Researcher: The starting design is a 63-residue minibinder against a phospholipid-binding protein from Psychrobacter.

The target sequence, which may be one domain of the protein: MNIFTLKSVIALTALATLTLSANAFAMDVKFADASWNGKKIPEGQQCLNYDGKSPATPSMTVTDIPVGAESLVFVYNDVSNKRMQNGGHGIVEFLLPKGATSAEIPRVFGHTYEVPVGIEMVAEYRSRAGEVGGAYKPPCSGGKNHLYTVDVQAWQGDMVLAETTVEMGRY

The starting binder: PVNVKEDFSLEQLEELIEAAKEGVENLEKAVSAGATDESLKSLSYFPIIYKKLKRAYKDKKAE

How does it sit?

Modeller: The structures and binding effects here all come from computation rather than measurement. The binder's second helix lies across the target's strands. Its Ile48 nestles against target Val73, Val122 and Trp155, and binder Tyr45, Ile49 and Lys52 also touch that tryptophan. Alongside, binder Lys51, Lys52 and Arg55 form salt bridges with an acidic patch, target Glu93 and Glu120. The binder's opening loop rests on target Gln156, Asp158 and Met159.

Researcher: Taking that design as the template, what does phenylalanine in place of Ile48 do?

Modeller: Predicted affinity falls sharply. Isoleucine fits against target Val73, Val122 and Trp155, whereas the mutant has no reliably placed pose. The ring may be too bulky for that hydrophobic patch, though there are no trustworthy new contacts to confirm it.

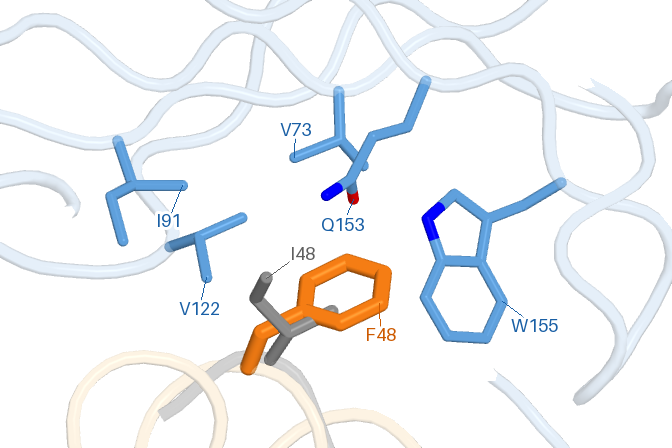
Phenylalanine (orange) in place of binder Ile48 (gray), with target residues including Val73, Val122 and Trp155 in blue. Here and below, any dashes link polar atoms that lie close in one sampled model; the discussion ignores those that don't recur across predictions.

Researcher: And leucine in place of Ile48?

Modeller: This mutant ranks lower. Its placement is also uncertain, so I cannot say what becomes of the isoleucine's packing. Leucine has the same size and is similarly hydrophobic, but branches farther from the backbone, which suggests that shape matters here as well as bulk.

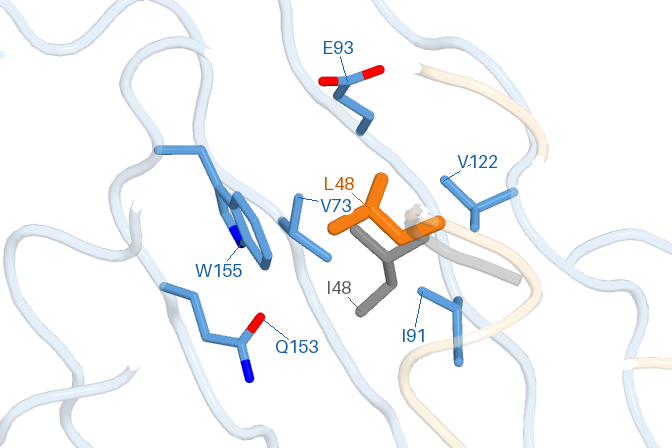
Leucine in place of binder Ile48, shown with target Val73, Ile91, Val122 and Trp155.

Researcher: What about valine in place of Phe46, on the same helix?

Modeller: Predicted affinity is about the same, and the template keeps phenylalanine. That residue has no consistent target partner, and valine only grazes target Ile10. Elsewhere, binder Gln12 and Leu16 reach target Ile3, and binder Leu43 meets target Thr13, with no evident benefit.

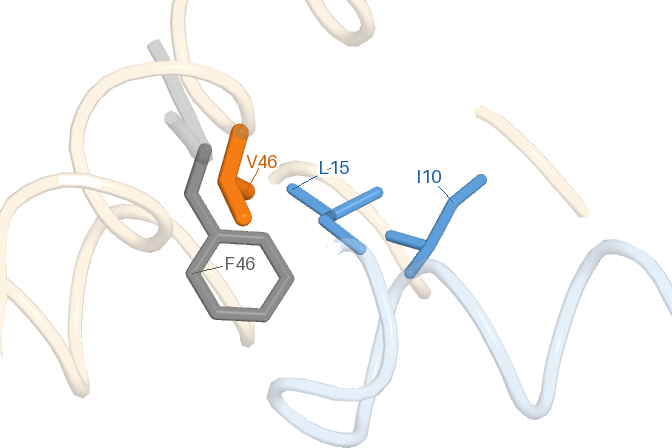
Valine in place of binder Phe46, with target Ile10 and Leu15.

Researcher: How does tyrosine in place of Ile48 fare?

Modeller: It is computed to be strongly unfavorable. Isoleucine's seat against target Val73, Val122 and Trp155 gives way to a complex with no dependable arrangement. As with phenylalanine, a large ring probably fits poorly, and tyrosine also brings a hydroxyl that is costly to bury without a partner.

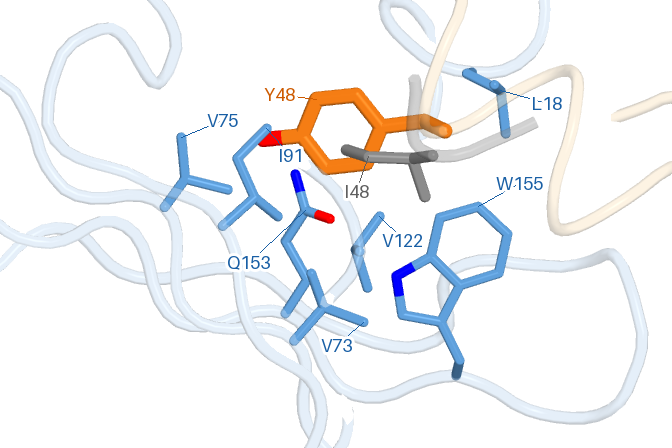
Tyrosine in place of binder Ile48, with target Val73, Val75, Ile91, Val122 and Trp155.

Researcher: What happens with histidine in place of Lys51, a turn along the helix?

Modeller: Predicted affinity rises substantially, and this mutant becomes the template. Lysine lies against target Glu120 and Val122 and forms a salt bridge with the glutamate. Histidine touches both too, but makes a hydrogen bond to Glu120 instead. Binder Val4 and Lys52 also gain contact with target Gly157, the lysine hydrogen bonding to its backbone. Perhaps the compact ring satisfies the glutamate while letting the binder settle more closely.

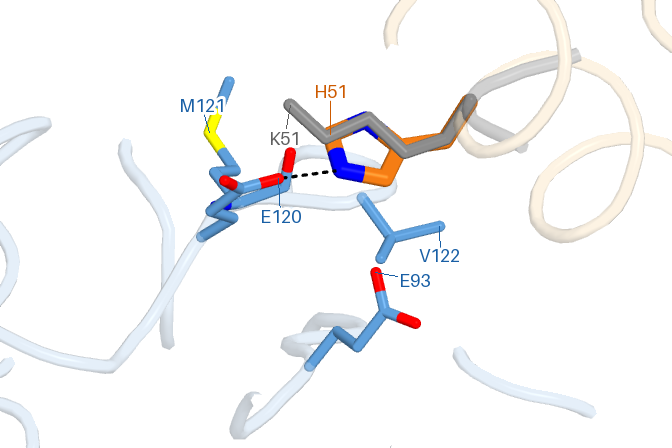
Histidine in place of binder Lys51, with target Glu93, Glu120, Met121 and Val122.

Researcher: With that histidine present, what comes of leucine in place of Ile48?

Modeller: Predicted affinity is much lower. Leucine touches target Ile91 instead of Val73, Val122 and Trp155, and the binder shifts. Its Val4 gains target Asp158 and its Leu40 gains target Arg83, but its Pro1 leaves target Gln156 and Met159, and its Val2 loses a backbone hydrogen bond to Asp158. Isoleucine's shape seems to hold the wider interface in register.

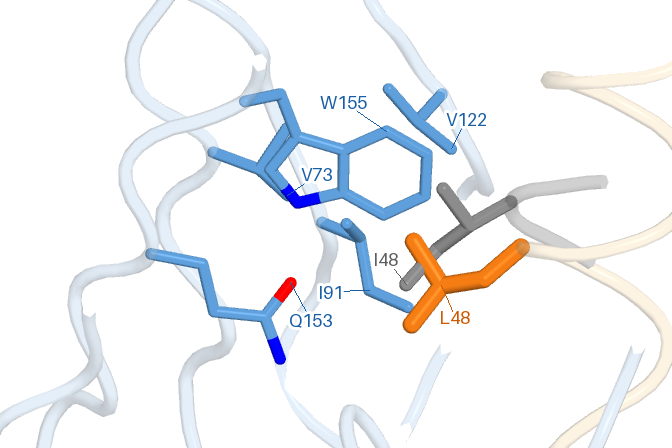
Leucine in place of binder Ile48, with target Val73, Ile91, Val122, Gln153 and Trp155.

Researcher: In the first helix, what about isoleucine in place of Gly23?

Modeller: The ranking is essentially unchanged, so glycine stays. It has no lasting contact, and isoleucine merely brushes target Leu12. The binder moves, bringing its Glu38, Leu40 and Ser44 to target Lys82, Asn86 and Val75 respectively, while its Val31 leaves target Arg126. These exchanges may roughly cancel.

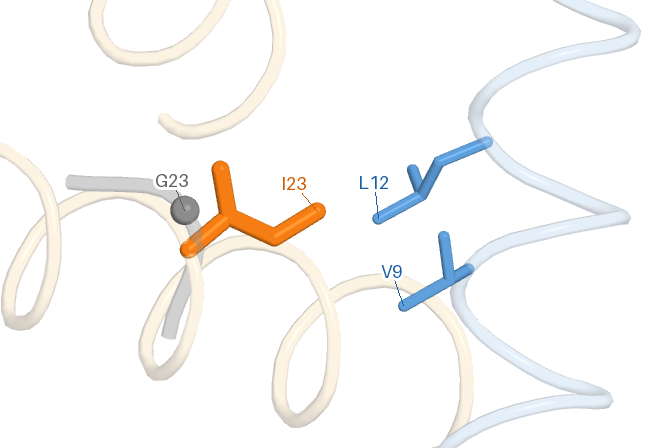
Isoleucine in place of binder Gly23, with target Val9 and Leu12.

Researcher: What does methionine in place of Pro1 do at the tip of the opening loop?

Modeller: Predicted affinity decreases greatly. Both residues rest against target Gln156 and Met159, so the contacts do not explain the loss. One possibility is that proline's rigid ring gives up less freedom on binding than a flexible side chain does.

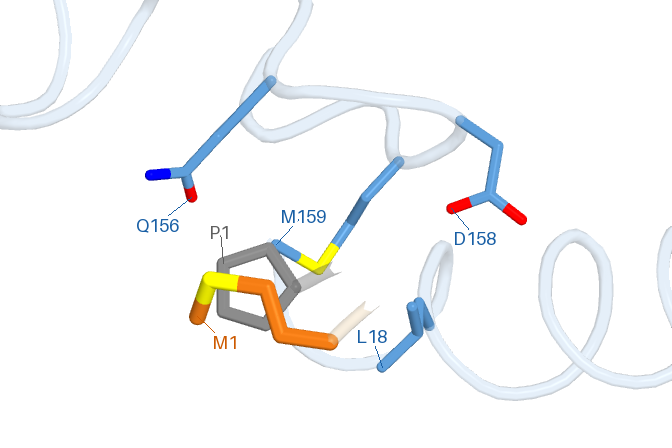
Methionine in place of binder Pro1, with target Gln156, Asp158 and Met159.

Researcher: And asparagine in place of Pro1?

Modeller: That ranks far lower than the template. Asparagine keeps proline's contact with target Met159 but loses Gln156. The backbone hydrogen bond from binder Val2 to target Asp158 disappears, as do binder Val4's packing and Lys52's hydrogen bond at target Gly157. Both replacements fit the idea that proline steadies this end of the binder.

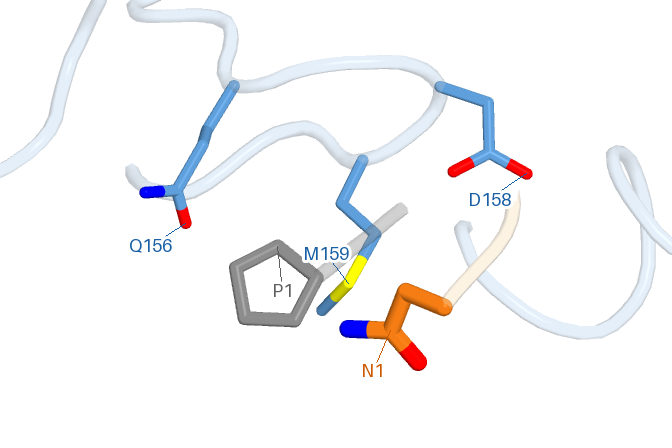
Asparagine in place of binder Pro1, with target Gln156, Asp158 and Met159.

Researcher: Back on the second helix, how about isoleucine in place of Arg55?

Modeller: Predicted affinity falls steeply. Arginine forms salt bridges with target Glu93 and Glu120, while the short, uncharged isoleucine scarcely reaches Glu120. The binder repositions, its Lys52 trading target Gly157 for Ser71 and its Glu22 hydrogen bonding to target Ser8. Those bonds apparently cannot replace the charge pairing at the acidic patch.

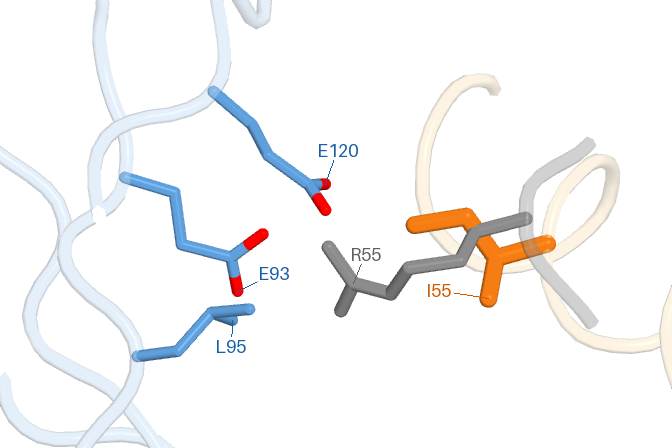
Isoleucine in place of binder Arg55, with target Glu93, Leu95 and Glu120.

Researcher: What is the effect of arginine in place of Lys5, in the opening loop?

Modeller: The mutation is computed to be unfavorable. Both side chains are positive and neither holds a steady contact with the target, so the interface offers no explanation.

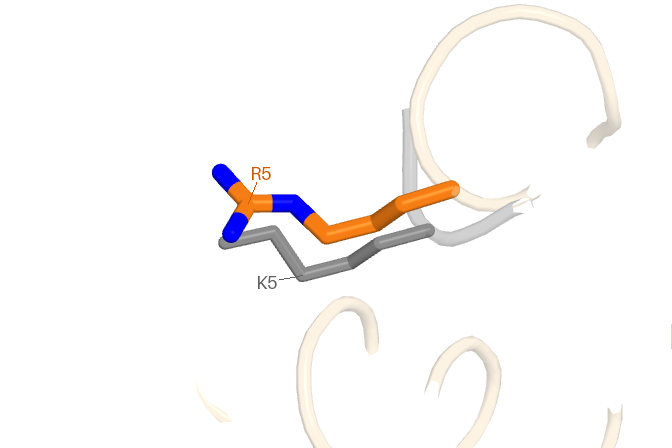
Arginine in place of binder Lys5, with no target residue near enough to be drawn.

Researcher: And aspartate in place of Leu40, early in the second helix?

Modeller: Predicted affinity holds about level, and the template keeps leucine. Leucine only skims target Asn86, whereas aspartate hydrogen bonds to it through its own backbone. In the shifted pose, the backbones of binder Glu38 and Ser39 do likewise, but binder Val2 loses its bond to target Asp158 and binder Val31 leaves target Arg126. Gains at one edge may be offset elsewhere.

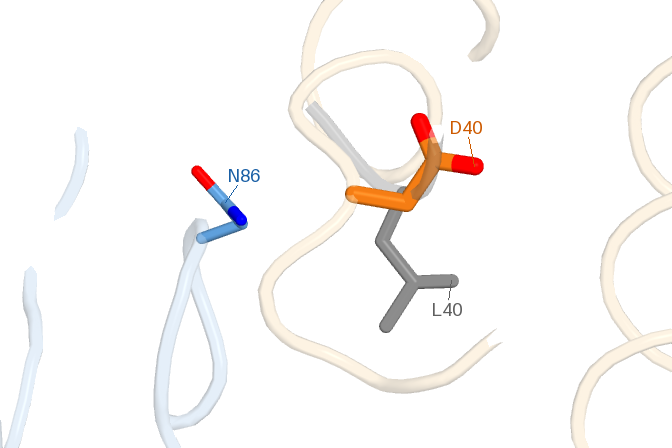
Aspartate in place of binder Leu40, with target Asn86.

Researcher: How does serine in place of Pro47, within that helix, compare?

Modeller: Predicted affinity is higher, and serine joins His51 in the template. Either residue makes only glancing contact with target Val122 and Ala123, but the binder resettles. Its Asp37 forms a salt bridge with target Lys82, its Leu40 leans on that lysine, and its Tyr45 hydrogen bonds to the backbone of target Asp158. In exchange, binder Pro1 leaves target Met159, binder Val31 leaves target Arg126, and binder Val2 loses its backbone bond. Proline strains a helix, so replacing it may help indirectly, through the helix's shape.

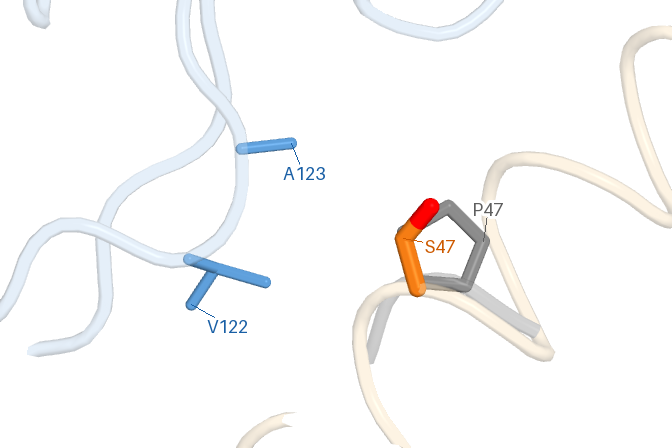
Serine in place of binder Pro47, with target Val122 and Ala123.

Researcher: On this template, what does phenylalanine in place of Leu40 give?

Modeller: Predicted affinity decreases. Leucine lies against target Lys82 and Asn86, while the ring meets Arg83, Asn86 and Arg126 in an altered pose. Binder Pro1 and Lys52 regain target Met159 and Gly157 respectively, but the salt bridge from binder Asp37 to target Lys82 breaks. Making room for the ring may cost more than its contacts return.

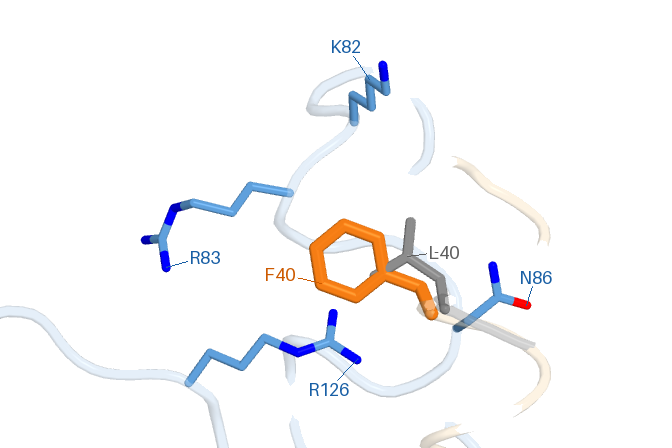
Phenylalanine in place of binder Leu40, with the old binder overlaid on the new pose and target Lys82, Arg83, Asn86 and Arg126 drawn.

Researcher: What about leucine in place of Lys52?

Modeller: The mutant ranks lower. Leucine preserves the packing against target Trp155, but cannot make lysine's salt bridge to Glu93 or hydrogen bond to Ser71. Binder His51 gains a bond to target Glu93 while losing one to the Met121 backbone, and binder Arg55 leaves target Leu95. Lysine probably suits this spot because it offers both a hydrocarbon stem and a charged tip.

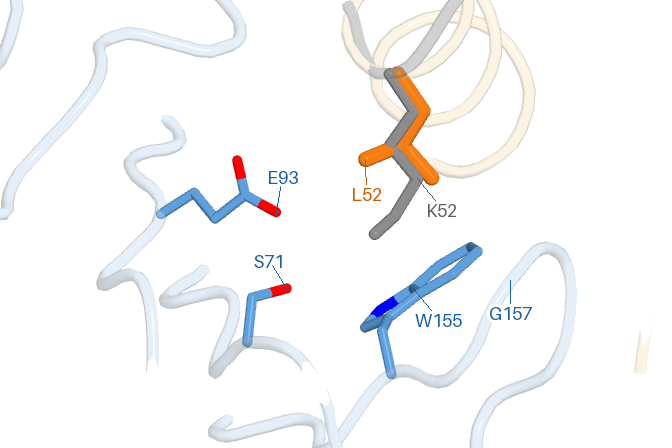
Leucine in place of binder Lys52, with target Ser71, Glu93, Trp155 and Gly157.

Researcher: And leucine in place of His51?

Modeller: Predicted affinity falls. Histidine touches target Glu120 and Val122 and hydrogen bonds to Glu120 and the Met121 backbone. Leucine sits against target Glu93 and Val122 with neither bond. As the binder moves, its Pro1 and Lys52 gain packing while its Val4 and Leu40 lose some. A purely hydrophobic side chain seems a poorer match for this acidic edge.

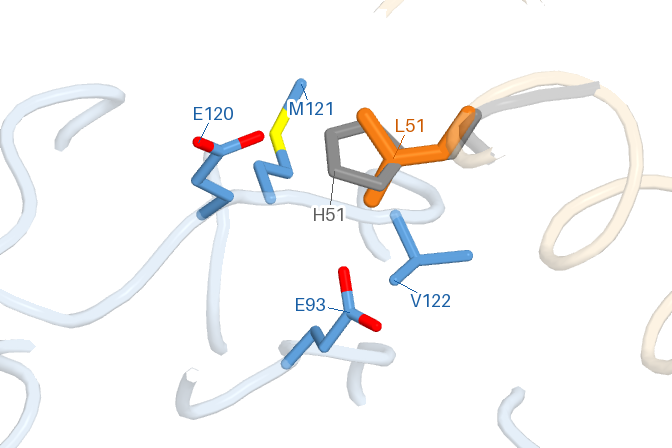
Leucine in place of binder His51, with the old binder overlaid on the new pose and target Glu93, Glu120, Met121 and Val122 drawn.

Researcher: Which design ranks highest overall?

Modeller: The one with histidine in place of Lys51 and serine in place of Pro47. Its predicted affinity is far higher than the starting design's, and its interface is modelled with confidence.

Its sequence: PVNVKEDFSLEQLEELIEAAKEGVENLEKAVSAGATDESLKSLSYFSIIYHKLKRAYKDKKAE

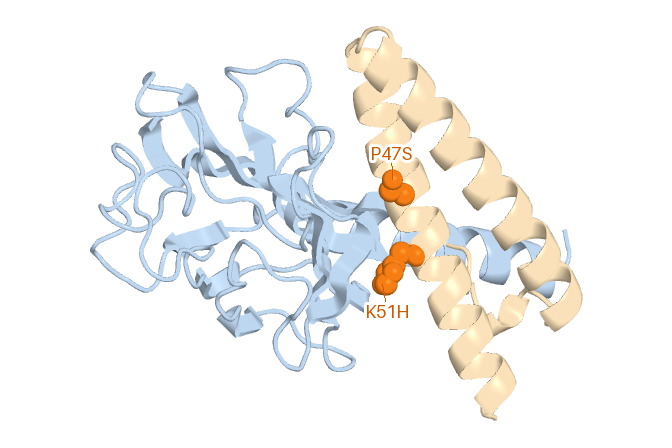
The whole final complex, with the target pale blue, the binder pale orange, and binder Ser47 and His51 as orange spheres.

Researcher: So what does this target want from a binder?

Modeller: The predictions favor a helix that sets isoleucine at position 48 against target Val73, Val122 and Trp155, with binder Tyr45 and Ile49 around the tryptophan. Facing target Glu93 and Glu120, they favor a hydrogen-bonding histidine at binder position 51 and long, positive side chains at 52 and 55. They also prefer proline at position 1, against target Gln156, but serine over proline at 47.

The changes to avoid in the binder are leucine or aromatic rings at 48, aliphatic replacements at 51, 52 and 55, methionine or asparagine at 1, phenylalanine at 40 and, for unclear reasons, arginine at 5. Isoleucine at 23, aspartate at 40 and valine at 46 are tolerated, but their new contacts bring no clear gain in predicted affinity.